Designing a minibinder against a C39 peptidase domain protein

The target is a cysteine peptidase family C39 domain-containing protein from the Burkholderia cepacia complex.

Target sequence: MGRNGDRVVIDQRYISNVGDVACGPTACAMVMNDRGQWANISQIAKDANLVPGWGTDVVGLSSALQKNGLSSARWAVGASVDDLAAATSRGNAAIAHVDLDVGGGHFVVVDGVTTRLGNSVVAVRDPGTGTQYFVPVKEFSKKFTGQVVYTH

Starting binder, the first reference: MITIKIVEIYDEDGNPALRITIRFYDDDGDDYVLIIYIFYKDDDYYLIIQKYKNGKYIFTIYIK

Predicted structure:
């Protein structure tokens, strides 16, 4: 075990040139770090075909992870929070696409579905805020687009 | 028109926190969203404020 069980949150602003659209590559870097791999976020952005001003998608992020040693990474659409719970139940994070209310998409790392104070919650590492938080499943479901990268 | 959505979330230690989404339009029809995270940690508030214009990220402010 290379870590004390804590997973690192990376702020997407770390990459100054593309930071505002780098949420996907930053999420990939977090997943790589979970496995003890050093991640070059700029290279991941390149491998994921990041488009300046627009960002990345699940196809590009899955491909970038495969190129960086996670050969079983795959993307899906139409996923539910139950699918996220199943995919993360053994400790492998997933990358979820969420809808910002104004037509912009965002990628977060989902570490699991668990309970806080009697509520079912989604564990989120958010590259946009550089922080970790837990969102009630009902509220997360409202924003989750069903687009996911599984990182097996 | 101004809409305000308030969601109770939980910080990394499992304590209650807030995520507030404020959406409004200016006179030109530009669409603004503010997303405000309010964490209470170690007897201090910690705020993260993100601003978007027409779906495009503008800035993030961290207030400790």
């Amino acid at each position: 075990m290379g870590r004390n069980g804590d997973r690192v949150v990376i702020d997407q602003r770390y990459i100054s040139n593309v930071g505002d659209v780098a949420c996907g590559p930053t999420a990939c870097a977090m997943v790589m770090n979970d496995r003890g791999q050093w991640a070059n976020i700029s290279q991941i952005a390149k491998d994921a075909n990041l488009v300046p001003g627009w960002g990345t998608d699940v196809v590009g992020l899955s491909s970038a992870l495969q190129k960086n040693g996670l050969s079983s990474a795959r993307w899906a659409v139409g996923a539910s929070v139950d699918d996220l719970a199943a995919a993360t139940s053994r400790g492998n994070a997933a990358i979820a696409h969420v809808d910002l209310d104004v037509g912009g998409g965002h990628f977060v790392v989902v570490d699991g579905v668990t309970t806080r104070l009697g509520n079912s919650v989604v564990a989120v590492r958010d590259p946009g805020t550089g922080t970790q938080y837990f969102v009630p499943v009902k509220e997360f479901s409202k924003k989750f687009t069903g687009q996911v990268v599984y990182t097996h | 028109m101004i809409t305000i959505k308030i969601v109770e979330i939980y910080d990394e230690d499992g304590n209650p926190a807030l995520r507030i989404t404020i959406r409004f339009y200016d006179d030109d029809g530009d669409d603004y969203v503010l997303i405000i995270y309010i964490f209470y940690k170690d007897d201090d508030y910690y705020l993260i404020i993100q601003k978007y214009k027409n779906g495009k990220y503008i800035f993030t402010i961290y207030i400790k």

All structures and binding effects described here are computed, not measured.

1. Q: What do the binder substitutions E8P, E12Q and Q50N do together?

A: They give a predicted loss. In the reference, E8 grazes target P136, loop residue E12 rests against target Q132, and Q50 hydrogen-bonds to the backbone of target G128. The candidate cannot be placed reliably. Proline may disturb the first strand, and asparagine may fall short of G128, but these effects are not separated.

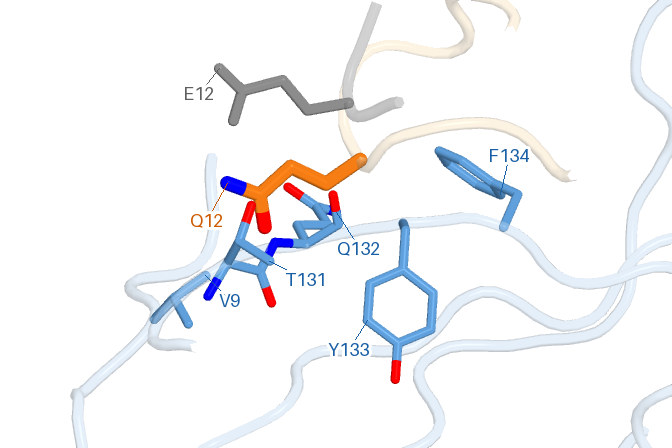
E12Q, overlaid on the reference pose near target Q132 and F134, with the old side chain gray, the new one orange and target residues blue. Only one of the repeated predictions is pictured each time, with dashes for its possible hydrogen bonds; the text goes by what most predictions agree on, which may be fewer bonds.

2. Q: How does D11V, in the binder's first strand, fare?

A: It is expected to hurt. Binder D11 only brushes target Q132 and F134, yet with valine the binding position becomes uncertain. Such faint contacts do not explain the loss.

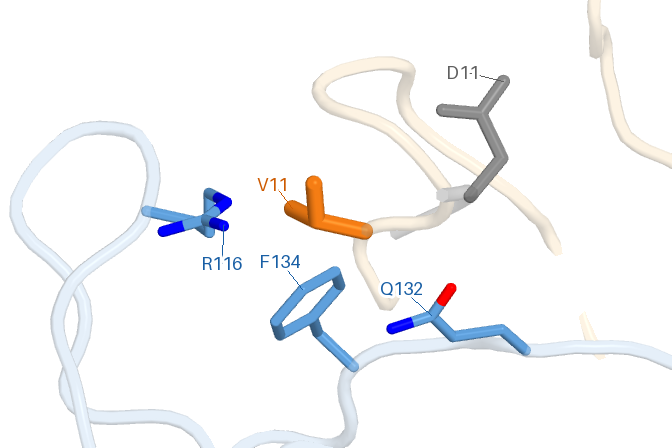
Binder D11V, overlaid on the reference pose near target R116, Q132 and F134.

3. Q: What follows from I9Y, D31E and K53L?

A: A loss is predicted, with no dependable model of the complex. Binder I9, in the first strand, lies against target Y133 and V135, while binder D31 and K53 make no lasting contact. Tyrosine may be too bulky for that hydrophobic patch, although it is not tested alone.

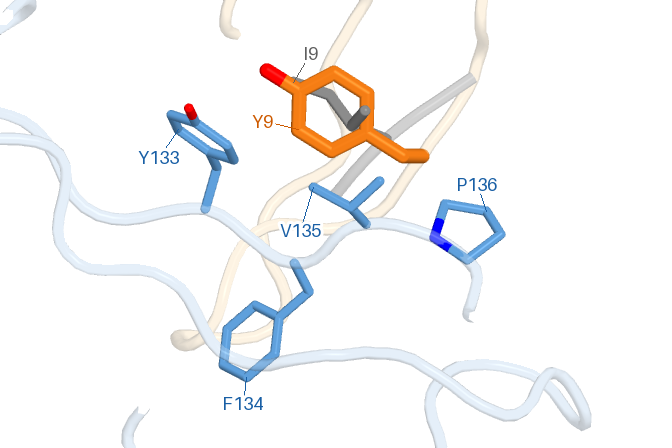
I9Y, overlaid on the reference pose beside target Y133 and V135.

4. Q: What happens when K5E reverses a charge in the first strand?

A: The result is a predicted gain. Binder K5 forms a salt bridge with target D101 but sits near the positive target K143. Glutamate pairs with K143 instead, which apparently outweighs its closeness to the acidic target D101 and E139. Elsewhere, binder Y10 picks up target P136, binder I35 meets target L100, and binder G55 makes a backbone hydrogen bond with target V102. This candidate becomes the reference.

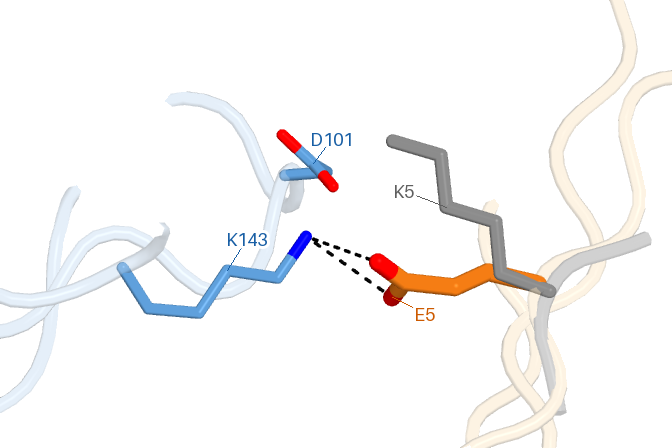
K5E with target D101 and K143.

5. Q: How do E8Q, Y52R and T60V compare with the reference?

A: They bring a large predicted loss, and no trustworthy pose emerges. Beforehand, binder E8 skims target P136, Y52 in the fourth strand contacts target V102, and T60 in the fifth contacts target R13. A charged arginine may suit the nonpolar V102 poorly, but any of the three could contribute.

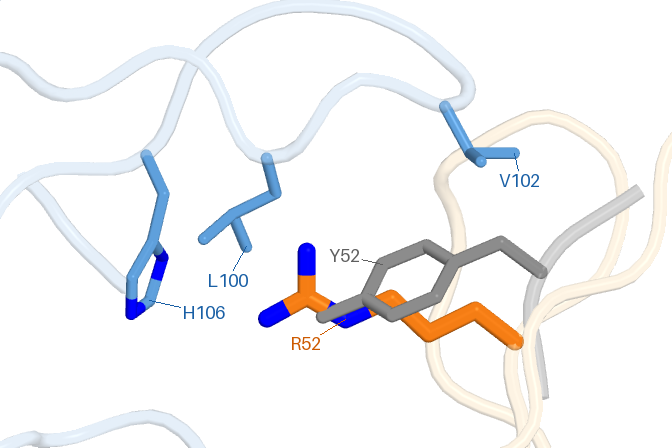
Y52R with target L100, V102 and H106.

6. Q: What does the loop substitution E12G do?

A: It is expected to hurt. Glycine removes the side chain that leans on target Q132, and the binder's placement becomes unclear. The lost contact or a more flexible loop could be responsible.

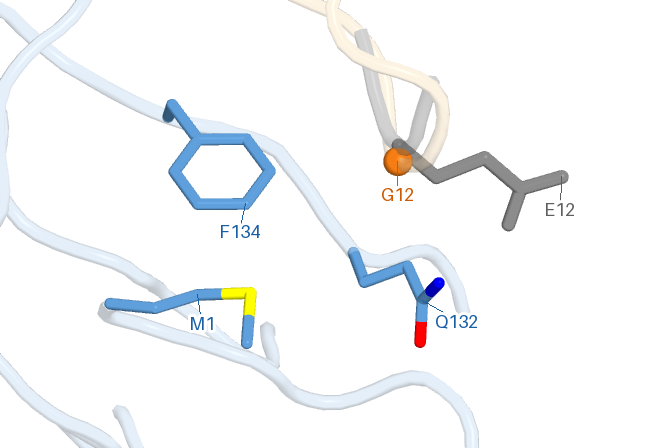
E12G near target Q132 and F134.

7. Q: What is the effect of V7P in the first strand?

A: The predicted loss is large. Binder V7 sits against target E139, whereas the proline candidate has no reliable bound position. Proline lacks a backbone NH and probably distorts this strand, which also pairs with target F134 through binder Y10.

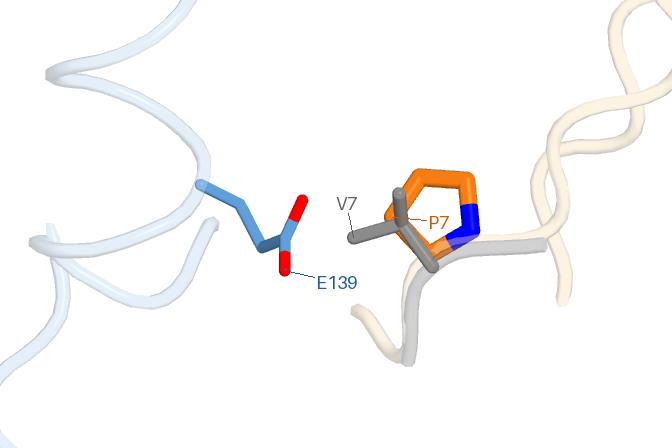
V7P beside target E139.

8. Q: What comes of M1K, G55R and F59K?

A: Together they are expected to help, and all three enter the reference. In a binder loop, G55 gives up its backbone hydrogen bond to target V102, and R55 lies along target V102 and G103. Binder positions 1 and 59 have no stable contact before or after. R55 is the visible interface change, but its share of the gain is unknown.

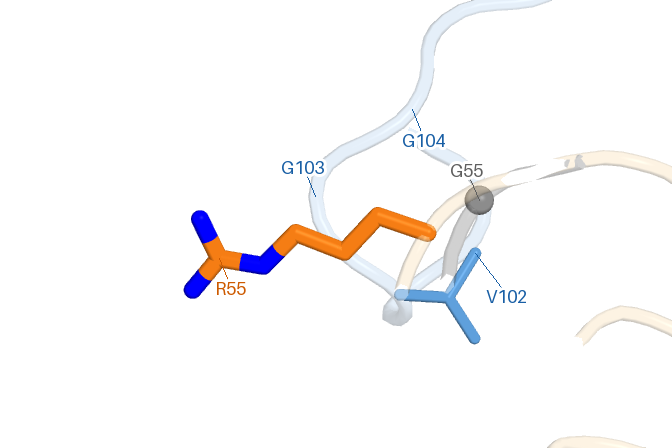
G55R with target V102, G103 and G104.

9. Q: How does a candidate with F39L, Y52F and Y57F fare?

A: It shows a predicted loss. Binder position 39, in the third strand, shifts from target Y133 to T131. Binder F52 and F57 keep the tyrosines' contacts with target V102 and D20, respectively. The cost may lie in the lost aromatic pairing or the missing hydroxyls.

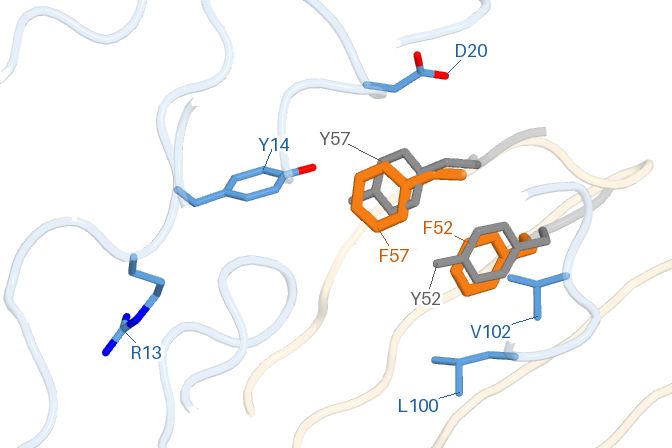
Y57F and Y52F with target R13, D20, L100 and V102.

10. Q: What about E5Y, E8I and I35Y?

A: These are expected to hurt badly, and the complex cannot be modelled with confidence. E5Y removes the charge that pairs with target K143. I35Y puts a larger ring where the third strand meets target L100, and E8I alters a marginal contact with target P136. Lost charge pairing and crowding are both plausible causes.

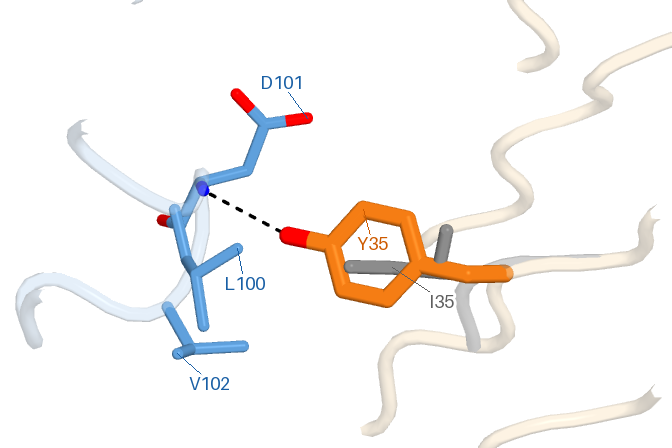
I35Y near target L100, D101 and V102.

11. Q: What does D31E, in the third strand, do alone?

A: It yields a predicted gain and joins the reference. Neither side chain engages the target consistently, so contacts offer no explanation. The result suggests that I9Y or K53L drives the loss in candidate 3, though the background differs.

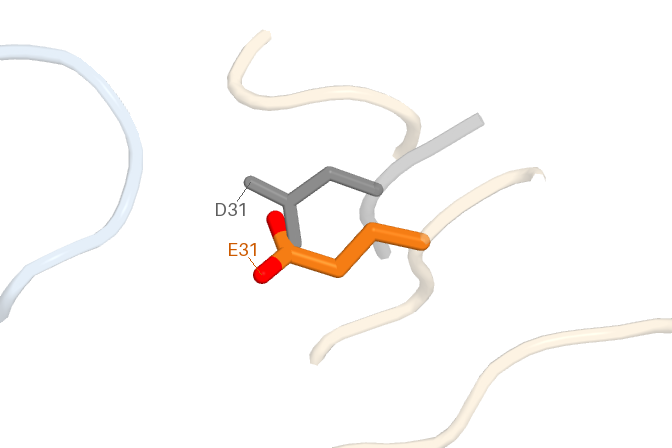
D31E, with no target residue near enough to draw.

12. Q: How does R23H in the second strand turn out?

A: A large loss is predicted. Binder R23 holds target D101 by a salt bridge and a hydrogen bond to its backbone. Histidine, shorter and mostly neutral, keeps neither. The salt bridge that binder R55 now makes with D101 in the reference also disappears. This target loop seems to favor long, positive side chains.

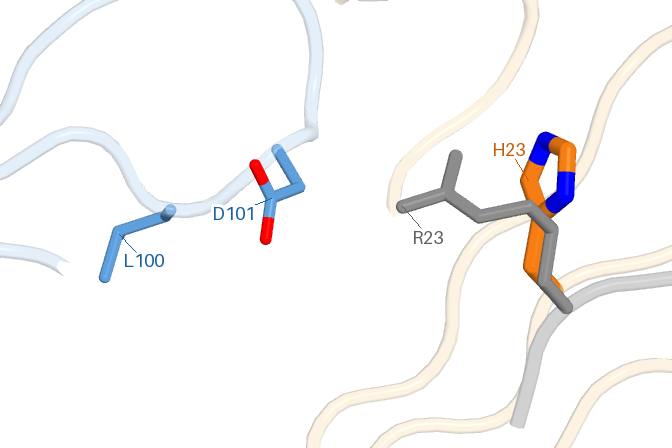
R23H with target L100 and D101.

13. Q: What results from Y37Q, I48Y and Y62W?

A: The set is expected to hurt greatly. Binder Y62, in the fifth strand, hydrogen-bonds to target D11, R13 and the T129 backbone, while tryptophan makes no lasting contact. Binder Q37 keeps target Y133 but trades T129 for a hydrogen bond to T131, and binder Y48 adds target T131 to T129. Binder Q50 loses its bond to target G128. New packing by binder Y10, F39 and Q50 apparently cannot offset the lost polar contacts, though no single cause is isolated.

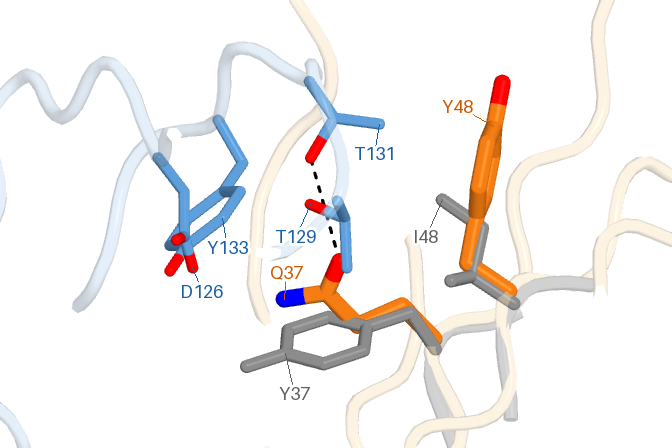
Y37Q and I48Y with target T129, T131 and Y133.

14. Q: What does G14Y do in the second strand?

A: Predicted binding is essentially unchanged, so the reference keeps glycine. G14 only grazes target R116 and L117. Tyrosine lies against both and target F134, and hydrogen-bonds to the R116 backbone. Binder P16 loses its contact with L117, however, so the changes may cancel.

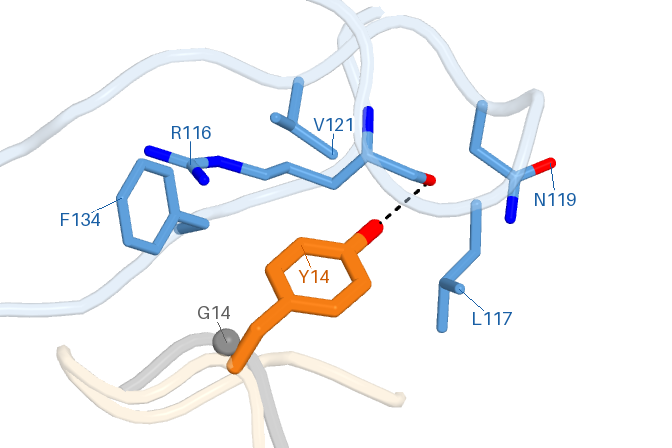
G14Y among target R116, L117 and F134.

15. Q: How do E8Q, Y52I and Y62H fare together?

A: They produce a large predicted loss. Binder Q8 still skims target P136, and binder I52 still meets target V102. Binder H62 keeps a hydrogen bond to target R13 but loses those to target D11 and T129. Binder R55 exchanges target D101 and V102 for a bond to the G103 backbone. Histidine may lack tyrosine's reach, but the other substitutions could matter too.

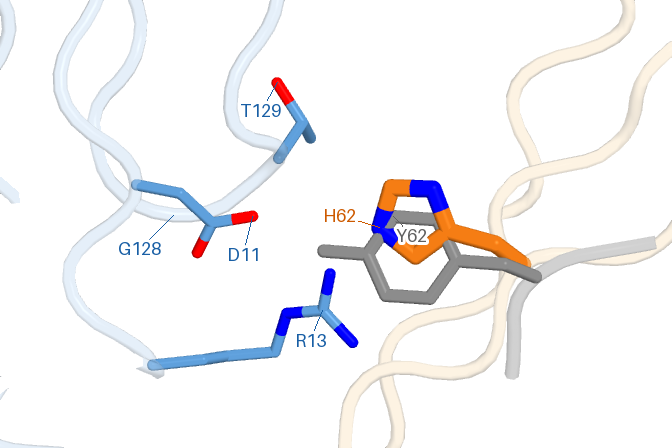
Y62H with target D11, R13, G128 and T129.

16. Q: What happens with E5R in the first strand?

A: It is expected to hurt severely. The salt bridge to target K143 vanishes, arginine finds no stable partner, and binder Y62 loses its hydrogen bond to target R13. Together with K5E, this suggests that position 5 prefers a negative charge facing K143.

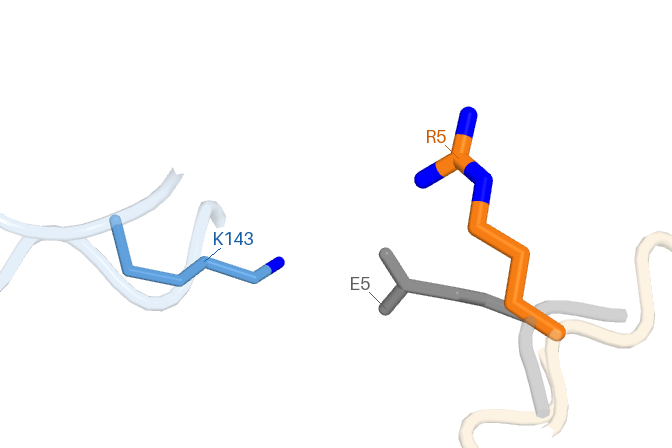
E5R beside target K143.

The best design carries M1K, K5E, D31E, G55R and F59K. It shows a large predicted gain over the start, with a confidently modelled interface.

Final sequence: KITIEIVEIYDEDGNPALRITIRFYDDDGDEYVLIIYIFYKDDDYYLIIQKYKNRKYIKTIYIK

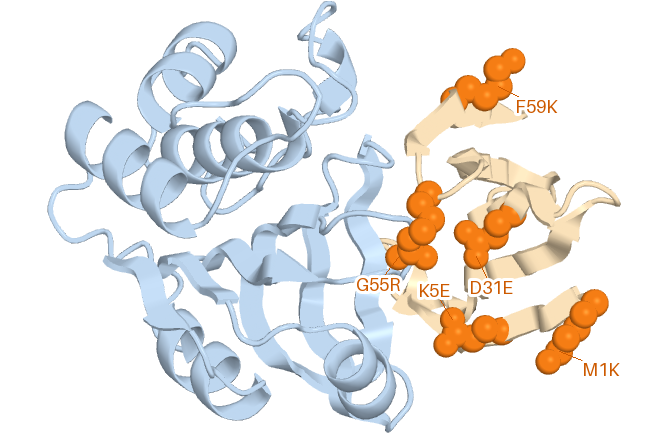
The final complex, with the target pale blue, the binder pale orange and side chains that differ from the start as orange spheres.

The predictions favor an acidic residue at binder position 5, facing target K143, and arginine at 23, holding target D101. Both are supported by single substitutions. Arginine at binder position 55 also suits the D101 loop, though it is tested only in combination. Glutamate at 31 is favored for no visible reason.

The modelled interface also relies on a regular first strand, with compact hydrophobic binder residues V7 and I9, and with Y10 lying among target R116, L117, V121 and F134. With less direct support, the predictions favor aromatic residues at binder positions 37 and 39 against target Y133, isoleucine at 35 against target L100, tyrosine at 52 against target V102, and tyrosine at 62 for hydrogen bonds to target D11, R13 and T129. In the binder, they argue against proline in the first strand, positive charge at 5, valine at 11, glycine at 12 and histidine at 23. Extra contacts alone, as at position 14, need not improve predicted binding.